User: The target is an Lrp/AsnC family transcriptional regulator from Bacillota: MDILELLKQDARLTAQELAVMTGKTVEEVERVIKQYEQDKVIAGYSAVINWEKAKDDIVIAFIEIRVAPERDRGFEEIAKRIYSYKQVKTCYLMSGSFDIAAIVEGKDLKEVALFVTQKLSTISGVTSTSTHFVLKKYKENELVFEEEEKDQREAIVL

The starting design is an 83-residue minibinder: RVSFSERRVRFFRRAFRMFERRVRKGDLSAGELRTLLEQLRYVRAFADRVLPDPAERERYLAILRRYEAVLRRRLRRARRRAQ

The predicted pose of the binder on its target:
């Protein structure tokens, strides 16, 4: 398993730990990671946060976006208009029944709904939107959000 | 299956197995043996960081102490042969 695959699973692995796991020197590991960062092979690092457990009011919406690209405006230009909004946390070009998927965050349902109607739906080339509010996150980036803890009622056995 | 603590323990166990394989190789130079002694320090720190069960942690630390003794003896032998 190479450095990229290891960091994908746990980005907090140290260069020393990666060196042991890969058989490389620490210096080589550090050089390789730096090069990946410079080349944008590693595009960034972030935490996967359970906002419900942090007791923060975060509303998340998955938005299906249909576009009509024209000769002077392709999918790429329309997507750039979409993901340039800070509220858009994820933006994908899709196959299938809609063209662009966007994940949007806001403080409440009204804020997200207004953002979609006032900002996304008004982008030239966007023909329709369909907003689906996320009710619960189960898993993201291989991380399960709501693991059940084991029953802690211990029988005393001597 | 994929909690933080379970993932970290799994990575430690992999690191430990990779380290053991390297220790068990024959014909290691003095430089390679010194590198393994450095890696041993990293594996020890890894165990301290990620293993939650004190009994399991101590079992691994005891094994690492034995490997340290083996590596130091092999390093002394390799230095004598290089002279």
């Amino acid at each position: 398993m190479d450095i990229l695959e290891l960091l994908k699973q746990d980005a907090r692995l140290t260069a020393q730990e990666l060196a042991v796991m890969t058989g490389k020197t620490v210096e080589e590991v550090e050089r390789v990671i730096k090069q990946y960062e410079q080349d944008k092979v590693i595009a960034g690092y972030s935490a996967v946060i359970n906002w419900e457990k942090a007791k923060d009011d975060i509303v998340i919406a998955f938005i299906e976006i249909r576009v009509a690209p024209e000769r002077d405006r392709g999918f790429e230009e329309i997507a750039k208009r979409i993901y340039s909004y800070k509220q858009v946390k994820t933006c994908y070009l899709m196959s299938g029944s809609f063209d662009i998927a966007a994940i949007v965050e806001g403080k409440d349902l009204k804020e997200v709904a207004l953002f979609v109607t006032q900002k996304l739906s008004t982008i030239s080339g966007v023909t329709s939107t369909s907003t689906h509010f996320v009710l619960k996150k189960y898993k993201e980036n291989e991380l399960v959000f709501e693991e059940e803890e084991k029953d802690q009622r211990e029988a005393i056995v001597l | 299956r994929v909690s933080f603590s379970e993932r970290r323990v799994r990575f430690f166990r992999r690191a430990f197995r990779m380290f053991e394989r390297r220790v068990r190789k024959g014909d290691l130079s003095a430089g390679e043996l010194r590198t393994l002694l450095e890696q041993l320090r990293y594996v020890r720190a890894f165990a301290d960081r990620v293993l939650p069960d004190p009994a399991e942690r101590e079992r691994y630390l005891a094994i690492l102490r034995r490997y340290e003794a083996v590596l130091r003896r092999r390093l002394r032998r390799a230095r004598r042969r290089a002279q």

How does it sit on the target?

Advisor: Every structure and every gain, loss or tie here is computed rather than measured. The binder makes contact through two helices. On the first, Arg7 and Arg22 hydrogen-bond to the target's backbone, while Phe11 rests on a largely nonpolar patch. On the second, Gln39, Tyr42 and Val43 gather around target Val20, and Phe46 and Arg49 meet target Glu17.

User: The first trial is Phe46→Ile, replacing a ring that lies against target Glu17. True or false: the variant and the starting design bind about equally?

Advisor: False; the variant is predicted to bind worse. Ile46 still touches target Glu17, but contacts rearrange elsewhere, and binder Phe11 leaves target Gln9. A smaller, branched side chain probably covers this surface less well.

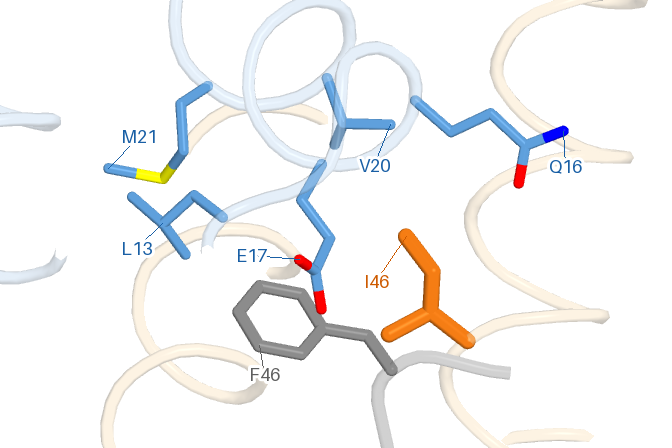
Phe46→Ile, with the old side chain gray, the new one orange and target residues, including Leu13, Glu17 and Met21, blue. Each close-up shows one of several predicted models, with close polar atoms joined by dashes; the description keeps to bonds found in a majority of the models.

User: Binder Arg7 bonds to the backbone of target Gln9 and Glu142, while binder Met18 grazes target Val20 and Met21. Would Arg7→Gln/Met18→Phe strengthen the grip?

Advisor: No, the predicted grip is far weaker, with no reliable placement on the target. Losing arginine's hydrogen bonds may contribute, but this trial cannot separate the mutations.

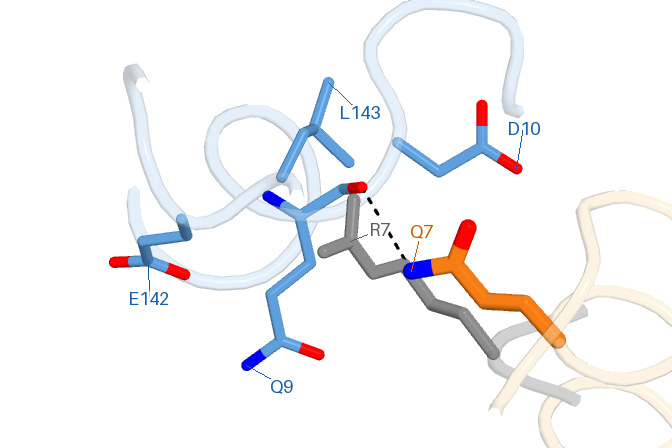
Arg7→Gln beside target Gln9, Asp10 and Glu142.

User: Say we put Arg14→Met into the first helix, where arginine touches target Met1. Gain, loss or no real change?

Advisor: A predicted loss. Met14 reaches target Leu6 and Met21, but the binder shifts, and its Phe11 loses target Leu6, Gln9 and Leu13. The new packing seems to come at the expense of the old.

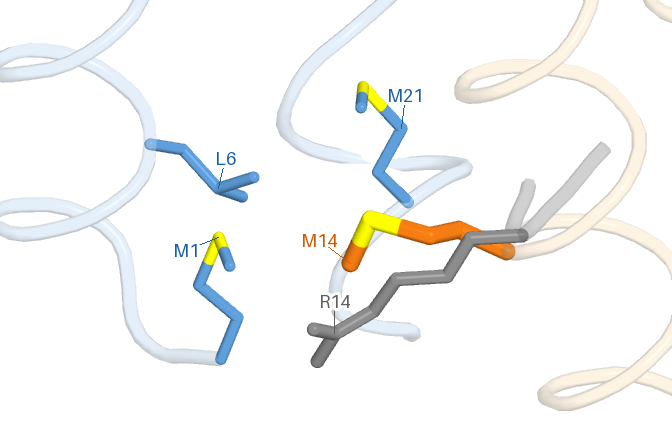
Arg14→Met with target Met1, Leu6 and Met21.

User: Binder Arg49 forms a salt bridge with target Glu17. Suppose Arg49→Val were present. Would this be a poorer binder?

Advisor: Yes, a far poorer one in the prediction, which finds no convincing bound arrangement. Valine is short and uncharged, so the missing salt bridge is a likely cause.

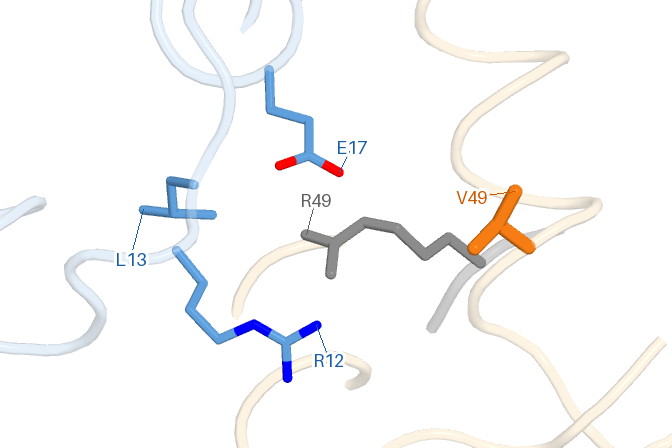
Arg49→Val near target Arg12, Leu13 and Glu17.

User: How should Phe46→Pro, replacing the ring against target Glu17, rank against the best design so far?

Advisor: Far below it in predicted binding, and how it would dock is uncertain. Proline removes the ring and also lacks the backbone hydrogen a helix needs, which may explain why it fares worse than isoleucine.

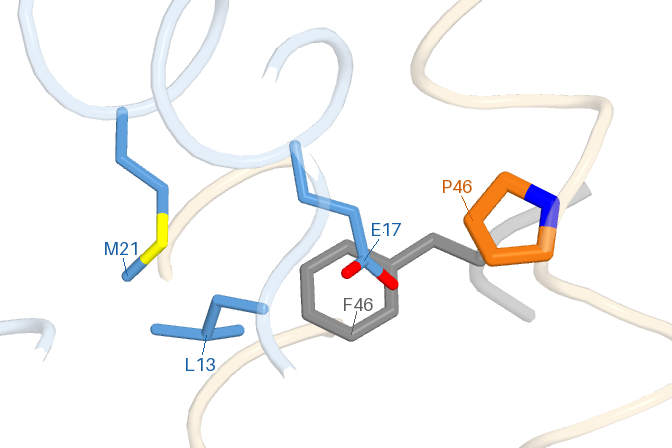
Phe46→Pro with target Leu13, Glu17 and Met21.

User: Binder Arg8 sits near the similarly charged target Arg12, and binder Arg49 pairs with target Glu17. True or false: Arg8→Lys/Arg49→Leu leaves binding about equal?

Advisor: False; computed binding is much worse, and no dependable complex emerges. Lysine keeps its position's positive charge, while leucine cannot form a salt bridge. That echoes the valine result, though either mutation could contribute.

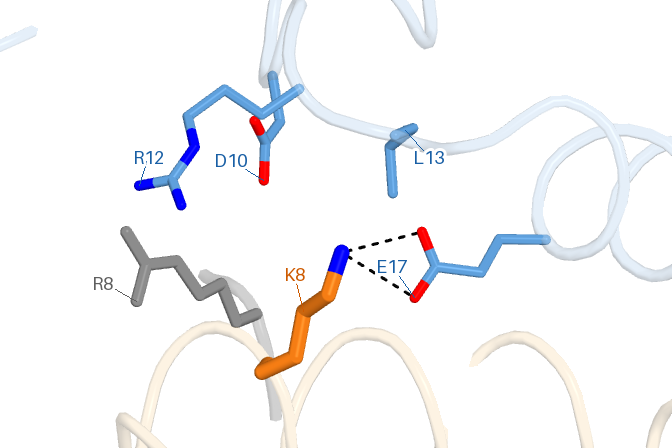
Arg8→Lys near target Asp10, Arg12 and Glu17.

User: Would Arg7→Tyr tighten the hold where arginine bonds to the backbone of target Gln9 and Glu142?

Advisor: No, the modelled hold is much weaker, with no trustworthy binding position. A rigid ring probably cannot reproduce the bonds made by arginine's long, flexible side chain.

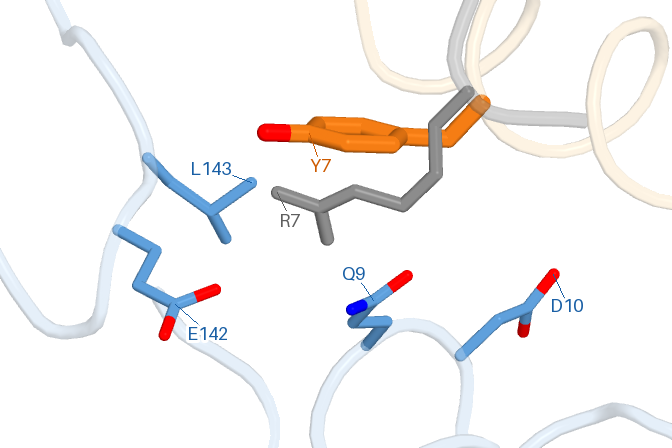
Arg7→Tyr beside target Gln9, Glu142 and Leu143.

User: Say we trim that same backbone-binding side chain with Arg7→Ala. Gain, loss or little change?

Advisor: A predicted loss, though milder than with tyrosine. Ala7 makes no lasting contact, and binder Arg1 picks up a hydrogen bond to the backbone of target Glu142, perhaps compensating in part.

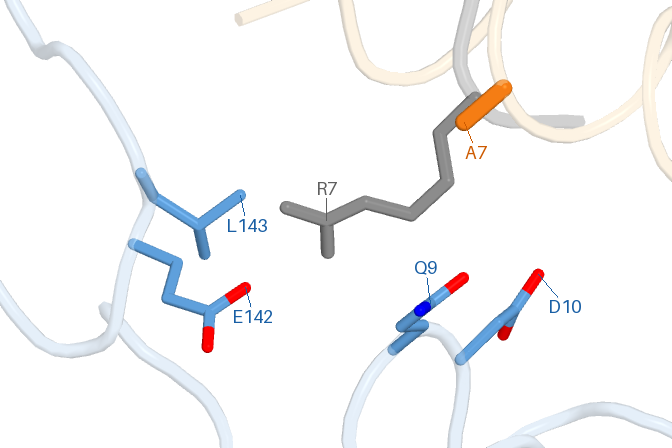
Arg7→Ala with target Gln9, Asp10 and Glu142.

User: Arg22, on the binder's first helix, hydrogen-bonds to the backbone of target Val20. With Arg22→Met, would binding be poorer?

Advisor: Yes, it is expected to be far poorer, and the binder cannot be placed with confidence. Methionine's side chain is long but cannot donate that hydrogen bond, suggesting that arginine's polar tip matters.

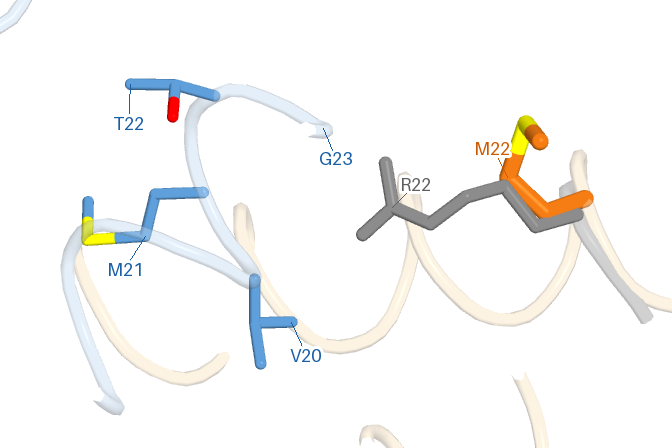
Arg22→Met near target Val20, Met21 and Gly23.

User: Binder Phe11 rests against target Leu6, Gln9, Asp10, Leu13 and Met21. Where does Phe11→Leu rank?

Advisor: Above the starting design in predicted binding, so it is carried forward as the best design so far. Leu11 keeps target Gln9, Leu13 and Met21, and binder Ala15 now also meets that methionine. A smaller hydrophobic side chain may let the helix settle closer.

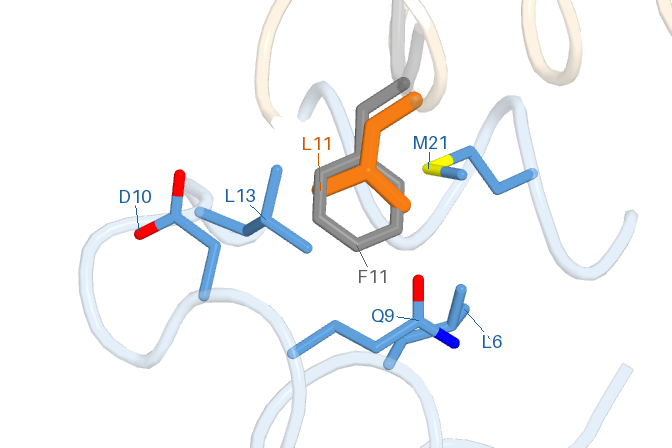
Phe11→Leu among target Leu6, Gln9, Leu13 and Met21.

User: In that design, Arg1, in a binder loop, hydrogen-bonds to target Gln152, and binder Arg14 touches target Met1 and Met21. True or false: adding Arg1→Gly/Arg14→Tyr leaves binding about equal?

Advisor: False; predicted binding improves, and both mutations join Leu11 in the best design so far. Gly1 only brushes target Val144. Tyr14 lies against target Met1 and Met21 and hydrogen-bonds to the backbone of Met1. Binder Phe4 gains target Asp10 and Leu143, while target Met21 gains binder Met18 and loses binder Leu11.

Tyrosine offers both a packing surface and a hydrogen-bond donor, which may suit this site better than methionine does, but neither mutation can be credited alone.

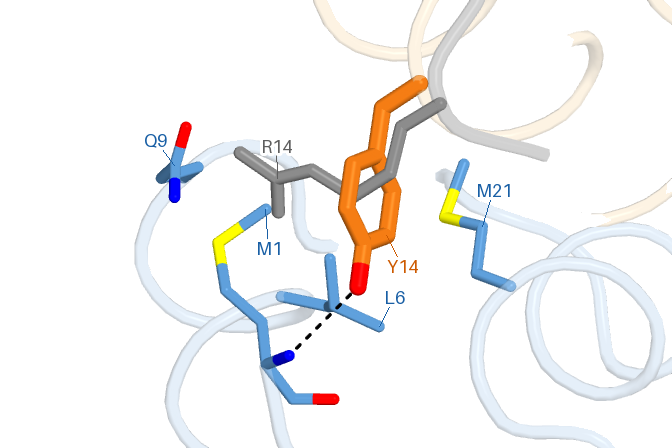
Arg14→Tyr with target Met1, Leu6 and Met21.

User: Would adding Arg49→Tyr, at the salt bridge to target Glu17, strengthen the grip?

Advisor: No, the computed grip weakens greatly. Tyr49 finds no stable partner. Binder Arg8 pairs with target Glu17 instead, but binder Phe4 loses target Asp10 and Leu143, and binder Arg7 loses its bond to the backbone of target Glu142. The original salt bridge may help align the wider interface.

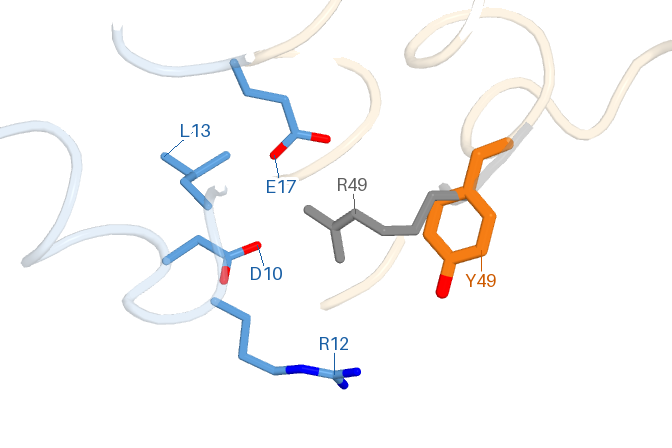
Arg49→Tyr near target Arg12, Leu13 and Glu17.

User: Binder Ser3, in a loop, skims target Asp151, and binder Arg24, on the first helix, has no consistent contact. Does Ser3→Thr/Arg24→Ala bring a gain, a loss or no real change?

Advisor: No real change is predicted, and the pair is not kept. Neither new residue engages the target steadily, so both positions seem peripheral.

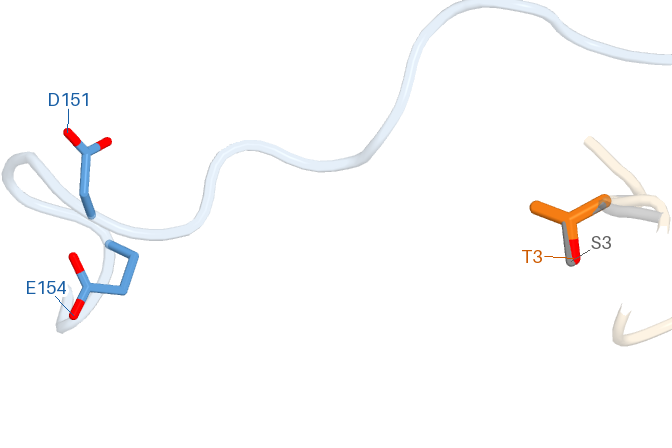
Ser3→Thr with target Asp151 and Glu154.

User: Binder Met18 now leans on target Met21. Suppose Met18→Gln were present. Would binding suffer?

Advisor: No, it is expected to be about as good, and Met18 stays. Gln18 also touches target Met21, so a side chain of similar length may be enough.

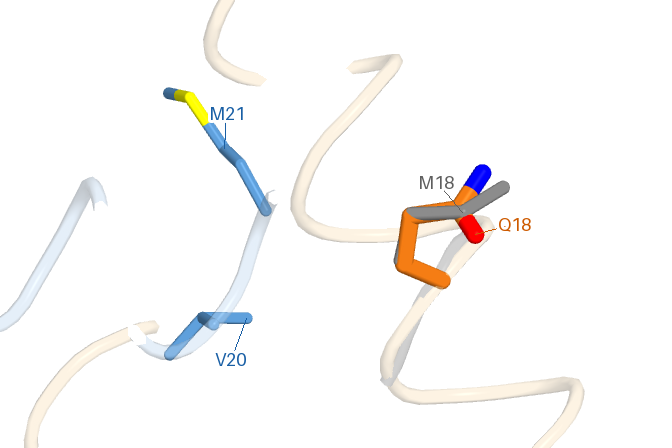
Met18→Gln beside target Val20 and Met21.

User: Arg21, on the binder's first helix, has no persistent target contact. How does Arg21→Ala rank against the best design so far?

Advisor: Level with it in predicted binding, so it is not adopted. Alanine makes no steady contact either, which probably explains the tie.

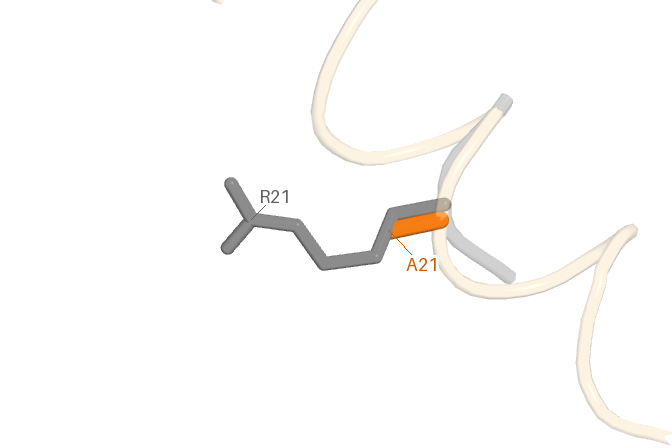
Arg21→Ala, with no target residue close enough to be drawn.

User: Which design is best overall, and what does this target want?

Advisor: The best carries Arg1→Gly/Phe11→Leu/Arg14→Tyr. It has a confidently modelled interface and is predicted to bind far better than the start.

Its sequence is: GVSFSERRVRLFRYAFRMFERRVRKGDLSAGELRTLLEQLRYVRAFADRVLPDPAERERYLAILRRYEAVLRRRLRRARRRAQ

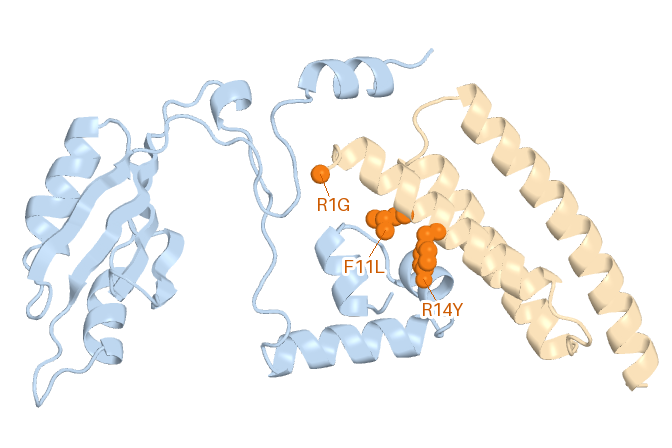
The final complex, with the target pale blue, the binder pale orange and side chains that differ from the start as orange spheres.

The predictions favor a binder that covers target Leu13, Val20 and Met21 with nonpolar surfaces. That means leucine rather than phenylalanine at binder position 11, phenylalanine at 46, and support from Ala15, Tyr42 and Val43, which remain untested. Tyrosine at 14, against target Met1, is favored together with glycine at 1. Position 18 accepts methionine or glutamine, and positions 3, 21 and 24 tolerate the changes tried.

Around that patch, the predictions favor binder arginines: at 7 for the backbone of target Gln9 and Glu142, at 22 for the backbone of target Val20, and at 49 for the charge of target Glu17. They argue against uncharged replacements for those arginines, methionine at 14, and isoleucine or especially proline at 46.